# Minibinder mutations against a ricin B lectin domain-containing protein

The target was a ricin B lectin domain-containing protein from Actinomycetes.

Target sequence: MRMNRFMLALTVGTSILALGATAQAAAPRDAAAGPAAGKQVIEISSPDQLPAVGSARPDDAMSANVTYHTTAFTNNHGGKCLDGDLNTINNNGAKVQLWACNGWDNQSWYWTPAPNEPAGYYTVQNGHGWKCLDGDTNTIGNNGAKVQLWACNGWQNQTWAWGGSTLVNADKGQCLDGDLNTINNNGAKVQLWACNGWDNQSWTWH

Starting binder: MKEPLSEEKFREIAREILDEWIEEVLENEDLKTKYEVKESFFIFLKEYLEEVEPNDRGYVFGVAHKFFLEELKKMFGD

Co-folded model of the target and the binder:
């Protein structure tokens, strides 16, 4: 007998009408161009809610057109938030840093499944002005390569693979890294580095 | 309880994952596109990581991802 129909006492389909209900928090700047435009926004509150690389591709009914929103993305070495620097955030090349978590939109991130990539690959956009997390092409491939915010362009240096605790840039396979020399201070450098298993390359969201 | 693995050992594990995937993929499927190749590898990698200590999974993933990107470039010339 069909066990899964009875085990699904509350079908997921009952929530379909709530798909567009998440837009009230952010003033929609360029609503047609923002990460939430025309998409179901899924608010993430625990580490296992963002599909990692190798996950099964979701069914088309609920996930064909989703973006995931995190209110914070924290480095596990000391717990500071990934932060777009407000002094530079309106320009290409804007600084990405670690900062004490404060709940502001420049510390929130939209994770949109990258087009033509398997599950677990994302474009990552800052909640303040929608620029993409970007590995600088002039330095990428070197330890200490610059991470910045840049107008979204669909390139591999703006494509990120989520590995369950690590974030890997798809261009050269480097890990997102909080610089240990500065990590205890607001404004700490965020960079790309060879993956090494240390907690400054380990991340959690909220 | 267990001694931390060395950097060389992590590279060996990542190489073994890639080599096992190549052997199973080449023997079983005629994958044609980068998308198919990527999906195949990362499903395989995710399953392998279930046997890796949780605290080591991010490291093994990152190194295996890097080795896979090198192999992908050989396959497609990018």
């Amino acid at each position: 007998m069909r066990m899964n129909r009875f085990m699904l006492a509350l079908t997921v389909g009952t929530s379909i009408l709530a798909l567009g209900a998440t837009a009230q928090a952010a003033a929609p700047r360029d609503a047609a161009a923002g990460p939430a435009a025309g998409k179901q926004v899924i608010e993430i509150s625990s580490p296992d809610q963002l599909p990692a690389v190798g996950s099964a591709r979701p069914d088309d009914a609920m996930s064909a057109n989703v973006t995931y929103h995190t209110t914070a993305f924290t480095n596990n070495h000391g717990g500071k938030c990934l932060d777009g620097d407000l002094n530079t955030i309106n320009n290409n090349g804007a600084k990405v840093q670690l900062w004490a978590c404060n709940g502001w939109d420049n510390q929130s991130w939209y994770w949109t499944p990258a087009p033509n990539e398997p599950a677990g690959y994302y474009t990552v956009q800052n909640g303040h002005g929608w620029k993409c997390l970007d590995g600088d092409t002039n330095t990428i491939g070197n330890n200490g390569a610059k991470v910045q915010l840049w107008a979204c362009n669909g390139w591999q240096n703006q494509t990120w693979a989520w590995g369950g605790s690590t974030l890997v840039n798809a261009d050269k396979g480097q890990c997102l890294d909080g610089d240990l020399n500065t990590i205890n201070n607001n404004g700490a450098k965020v960079q790309l580095w060879a993956c090494n298993g240390w907690d400054n390359q380990s991340w959690t969201w909220h | 309880m267990k001694e931390p693995l060395s950097e060389e050992k992590f590279r060996e594990i990542a190489r073994e994952i890639l080599d096992e995937w190549i052997e199973e993929v080449l023997e079983n499927e005629d994958l044609k596109t980068k998308y198919e190749v990527k999906e195949s590898f990362f499903i395989f990698l995710k399953e392998y990581l279930e046997e890796v200590e949780p605290n080591d999974r991010g490291y093994v993933f990152g190194v295996a991802h890097k080795f896979f990107l090198e192999e992908l470039k050989k396959m497609f010339g990018d």

All structures and binding changes were predicted by computation, and none was confirmed by measurement.

Step 1. With E39N, the binder's predicted hold on the target was about unchanged. Both side chains, on helix 2, lay against target P118, which suggested that this contact did not need a negative charge. The starting design remained the running best.

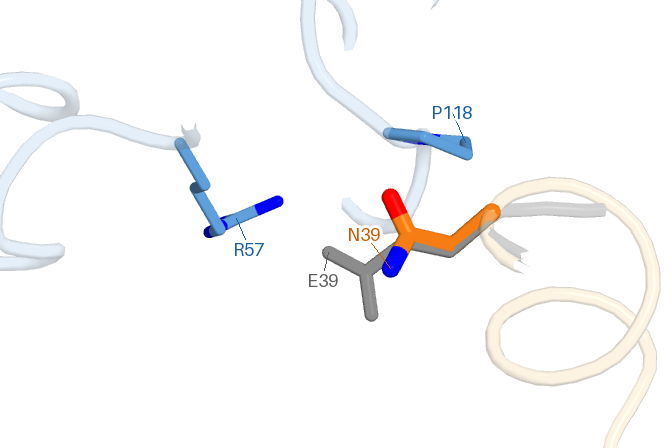
E39N near target R57 and P118, with the old side chain in gray, the new one in orange and target residues in blue. Only one of the repeated predictions is pictured each time, with dashes for its possible hydrogen bonds; some don't hold up in repeat predictions, and the text doesn't count them.

Step 2. Mutant K38E showed diminished predicted binding and was dropped. On helix 2, the lysine had formed a salt bridge with target E117 and rested against P118. The mutant had no reliable pose, but glutamate would presumably have set two negative charges face to face.

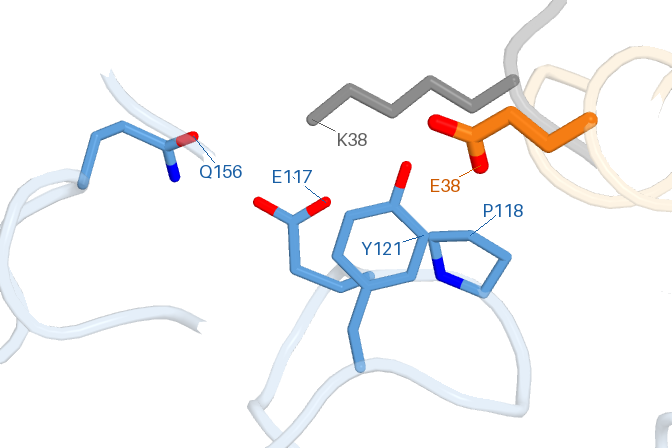
K38E with target E117, P118, Y121 and Q156.

Step 3. The sequence containing K38Q was predicted to bind more loosely and was also discarded. It could not be placed confidently either. Since neutral glutamine also fell short, the loss of the salt bridge to target E117, more than repulsion alone, probably explained both results.

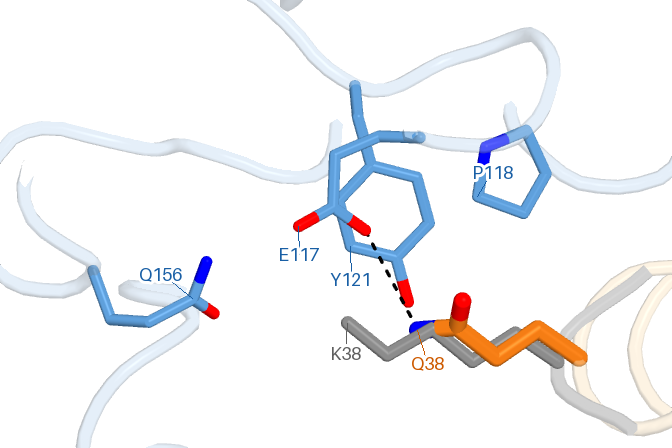
K38Q beside target E117, P118, Y121 and Q156.

Step 4. N55P seemed to enhance predicted affinity and entered the running best. Neither residue, early in helix 3, made lasting contact with the target, although binder Y35 gained packing against target R57. Proline restricts the backbone and often suits a helix's first turn, so the benefit may have come indirectly, from a steadier helix.

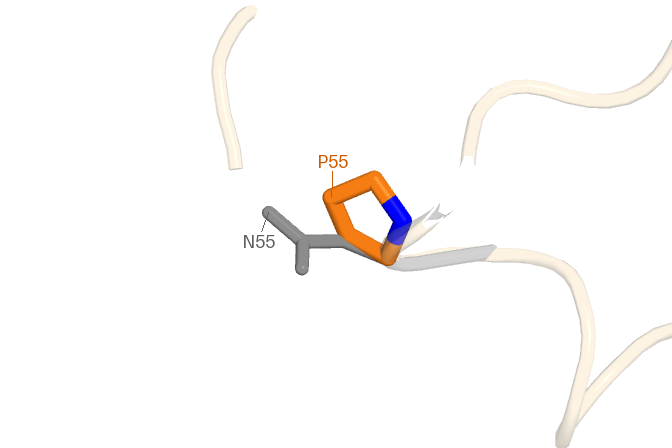
N55P, with the old binder laid onto the new pose and no target residue near enough to draw.

Step 5. The F42L form was predicted to grip the target more tightly and became the running best. Phenylalanine, on helix 2, had lain against target V53 and Y121; leucine kept both and added P118. The smaller side chain may have fitted this nonpolar patch more easily. The gain came even though binder Y35 lost its packing on target R57, and binder H65 its packing on target V168.

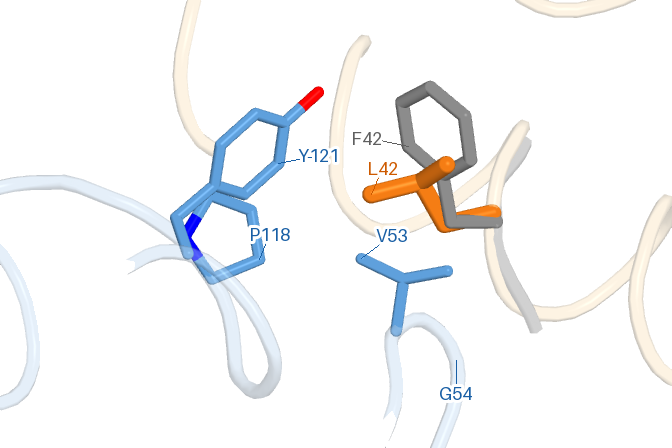
F42L among target V53, G54, P118 and Y121.

Step 6. With K38Y/I43A, the predicted hold loosened greatly, and the pair was rejected. No dependable pose emerged. Tyrosine removed the charge that had paired with target E117, while alanine shortened a helix 2 side chain that had only grazed target G54. The earlier results at position 38 made the lost lysine a likely cause, but the contribution of I43A was unknown.

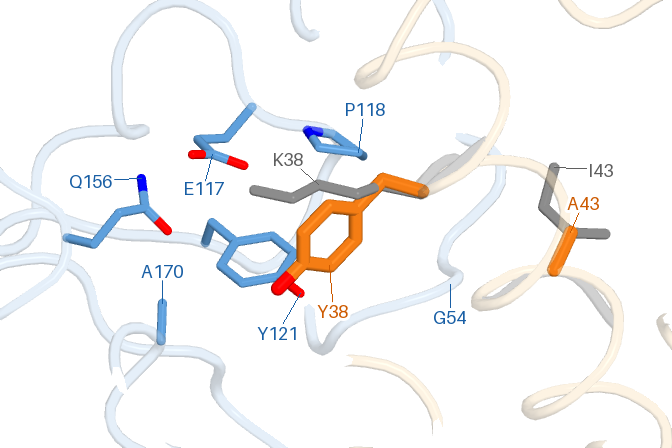
K38Y/I43A laid onto the earlier design's pose, with target G54, E117, P118 and Y121.

Step 7. Mutant E39I showed enhanced predicted binding and was carried forward. Isoleucine kept the contact with target P118 and reached G54, plausibly because a branched hydrocarbon suited these uncharged loop residues. Other contacts shifted too. Binder I43 settled against target G54, and binder F61 exchanged target V53 for W162, while binder L42 and K46 drew away from target P118 and G54, respectively.

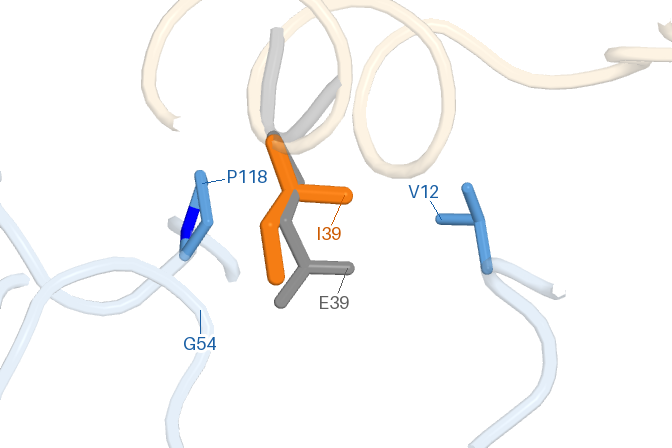
E39I near target G54 and P118, with the old binder laid onto the new pose.

Step 8. The sequence containing H65F was predicted to bind far more loosely and was not kept. On helix 3, the histidine had hydrogen-bonded to target Y121 and packed against both Y121 and V168. The mutant's pose was uncertain. Phenylalanine offered a larger ring with no hydrogen-bonding atoms, so the lost bond, crowding or both may have been responsible.

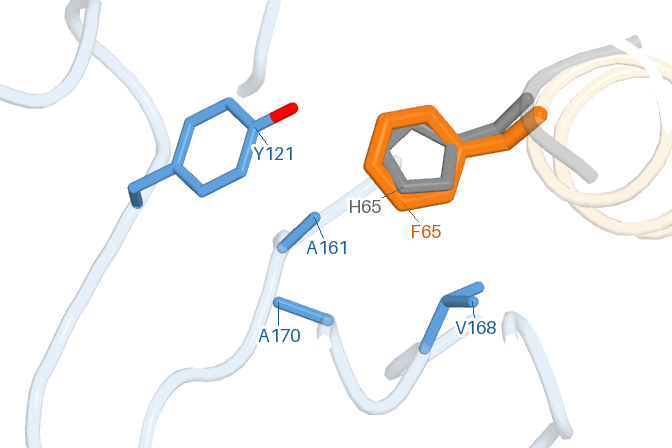
H65F with target Y121, A161, V168 and A170.

Step 9. E36L/L69M seemed to diminish predicted affinity sharply, leaving the running best as it was. Binder E36, on helix 2, had made no stable target contact, and L69, on helix 3, had only brushed the target stretch from N169 to G173. These sparse contacts did not explain the loss, and the variant gave no reliable pose from which to judge either mutation.

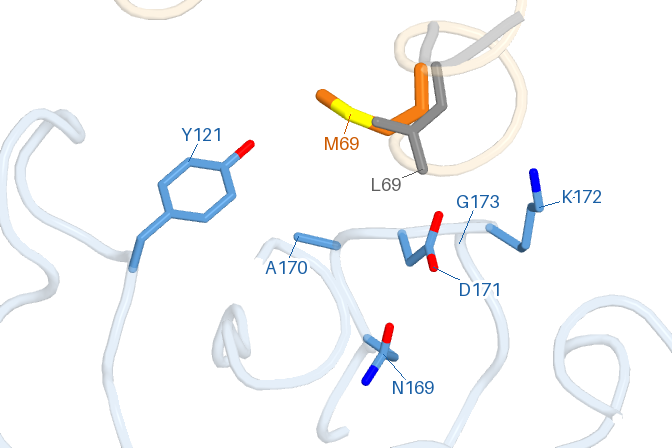
L69M beside target Y121 and the stretch from N169 to G173.

Step 10. The F61N/L69S form was predicted to grip much less tightly and was set aside. Binder F61, on helix 3, had covered target A161, W162, G163 and V168, a largely nonpolar surface, while L69 had been peripheral. No confident pose remained. Two small polar residues probably supplied too little hydrophobic packing, though their effects could not be separated.

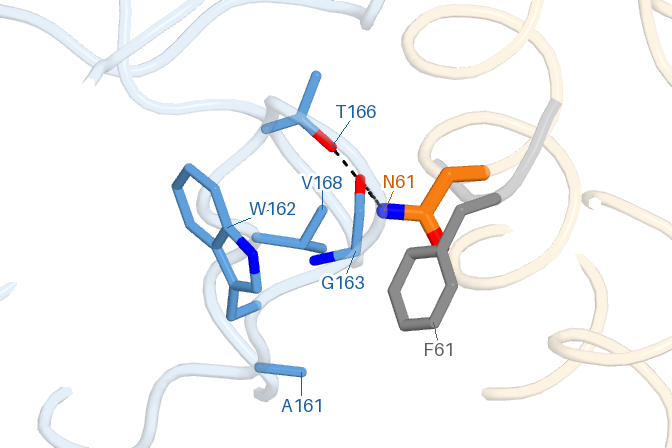
F61N near target A161, W162, G163 and V168.

Step 11. With G58D, the predicted hold loosened severely, so glycine stayed. The backbone of this helix 3 residue had hydrogen-bonded to target T166. Such a close approach probably depended on having no side chain, leaving little room for a charged aspartate, although the mutant could not be placed well enough to show a clash.

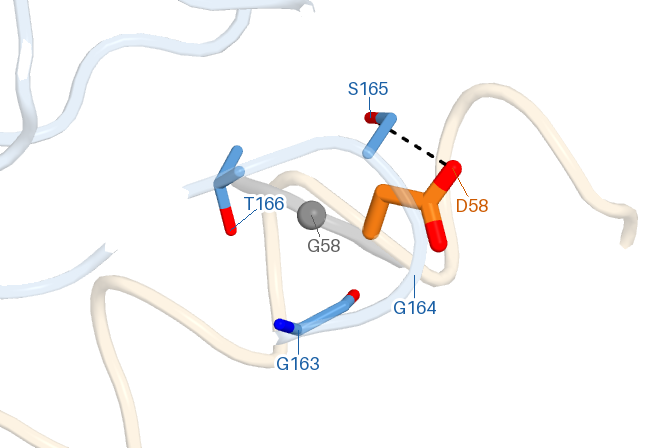
G58D beside target G163, G164, S165 and T166.

Step 12. Mutant I39E/K46Y showed enhanced predicted binding and became the running best. The restored glutamate touched target P118 but gave up G54. At position 46 on helix 2, lysine had scarcely reached target V53, whereas tyrosine packed against it and hydrogen-bonded to the backbone of W162. Binder K38 gained a hydrogen bond to target Q156, binder L42 met target G120, and binder G58 formed a backbone-to-backbone hydrogen bond with target G163. Only K46Y distinguished this sequence from the step 5 design, which it had now overtaken, so the tyrosine's combination of ring and hydroxyl was the likely source of the gain.

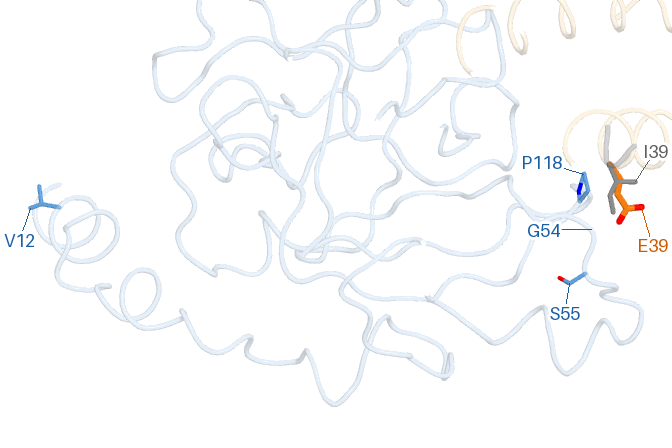
I39E near target G54, S55 and P118.

Step 13. The sequence containing F61Y was predicted to bind more loosely and was dropped. Tyrosine touched the same target residues as phenylalanine, A161, W162, G163 and V168, but binder L42 lost its contact with target G120. The added hydroxyl may have been awkward to accommodate on this surface, consistent with the loss when asparagine occupied the position alongside L69S.

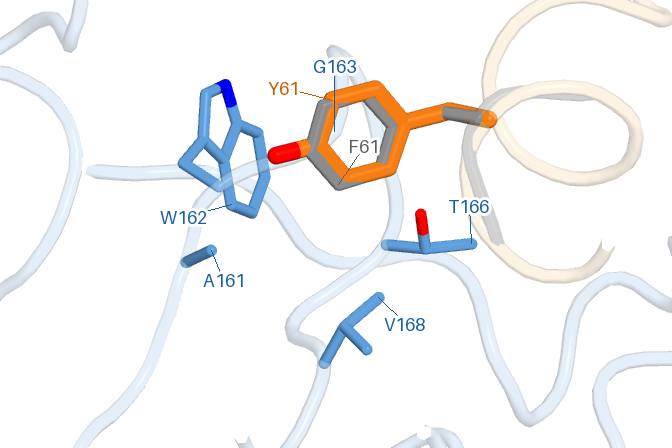
F61Y with target A161, W162, G163 and V168.

Step 14. L42F seemed to leave predicted affinity roughly intact, and leucine was retained. The ring kept target G120 and Y121 and traded V53 for A161, while binder K38 lost its hydrogen bond to target Q156. Leucine's advantage in step 5 therefore appeared to depend on its surroundings, which now included binder Y46.

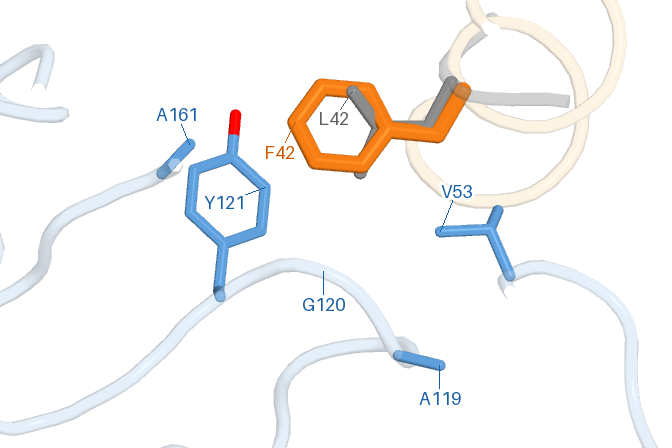
L42F among target V53, G120, Y121 and A161.

Step 15. The E39D/Y59L form was predicted to grip about as tightly as the running best and did not replace it. Aspartate still touched target P118. Leucine, on helix 3, lay against target C195, N196 and G197 just as tyrosine had, suggesting that an aromatic ring was dispensable there. Binder Y35 also picked up target P58.

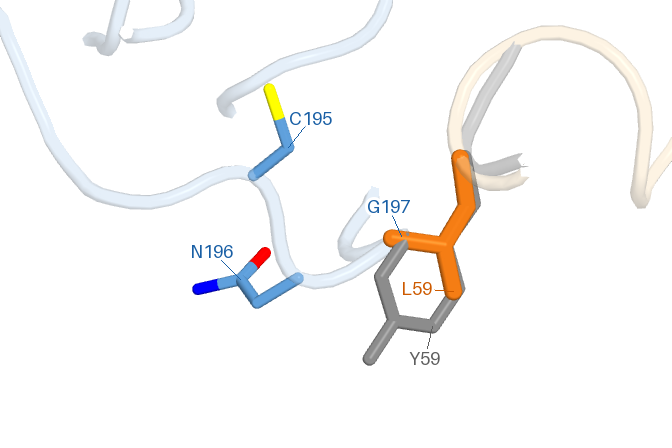
Y59L beside target C195, N196 and G197.

Step 16. With E39S/Y59S, the predicted hold was essentially unchanged, and the running best stood. Binder S39 stayed against target P118, while S59 replaced the tyrosine's packing with a hydrogen bond to the backbone of target G197. The pose shifted, bringing binder P4 against target G197 and W198, and binder F10 against target N196. Hydrogen bonds from binder G58 to target G163 and from binder K66 to the backbone of target K172 disappeared. These gains and losses may have offset one another.

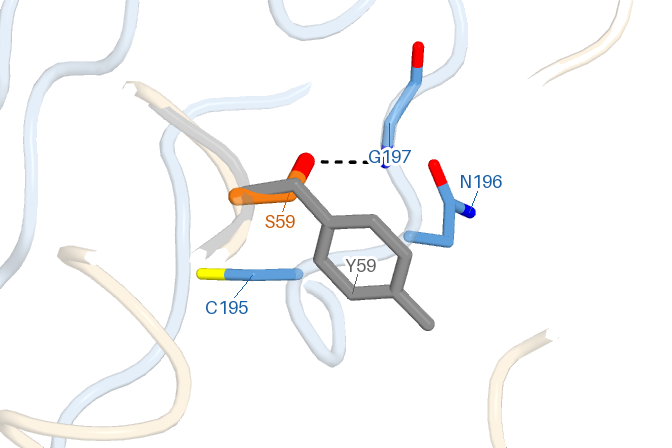
Y59S near target C195, N196 and G197, with the old binder laid onto the new pose.

The best design overall came from step 12 and carried F42L/K46Y/N55P, with position 39 back at glutamate. It was predicted to bind far better than the starting design, and its interface was modelled with confidence.

Final binder: MKEPLSEEKFREIAREILDEWIEEVLENEDLKTKYEVKESFLIFLYEYLEEVEPPDRGYVFGVAHKFFLEELKKMFGD

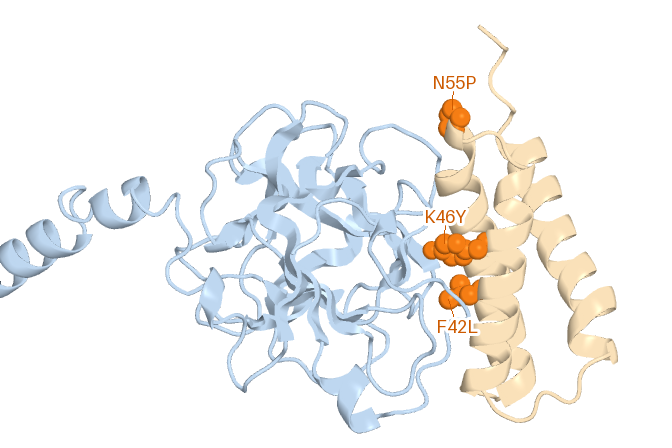
The final complex, with the target in pale blue, the binder in pale orange and side chains that differ from the start as orange spheres.

The predictions favored a binder that met this target with helices 2 and 3. On helix 2, they favored a positive lysine at 38 for target E117, a hydrophobic leucine or phenylalanine at 42 against target Y121, and a tyrosine at 46 that could pack on target V53 and hydrogen-bond to the W162 backbone. On helix 3, they favored glycine at 58 for close backbone contact with target G163 and T166, phenylalanine at 61 over target A161 to G163 and V168, and histidine at 65 to hydrogen-bond with target Y121. Proline at 55 helped from outside the interface.

Binder positions 39 and 59 tolerated varied side chains, with isoleucine at 39 giving a gain before Y46 was present. The predictions argued against removing the positive charge at 38, putting aspartate at 58, adding polarity at 61 or replacing the histidine at 65 with a nonpolar ring. Positions 36, 43 and 69 were changed only in pairs that fared much worse, so their individual needs remained unresolved.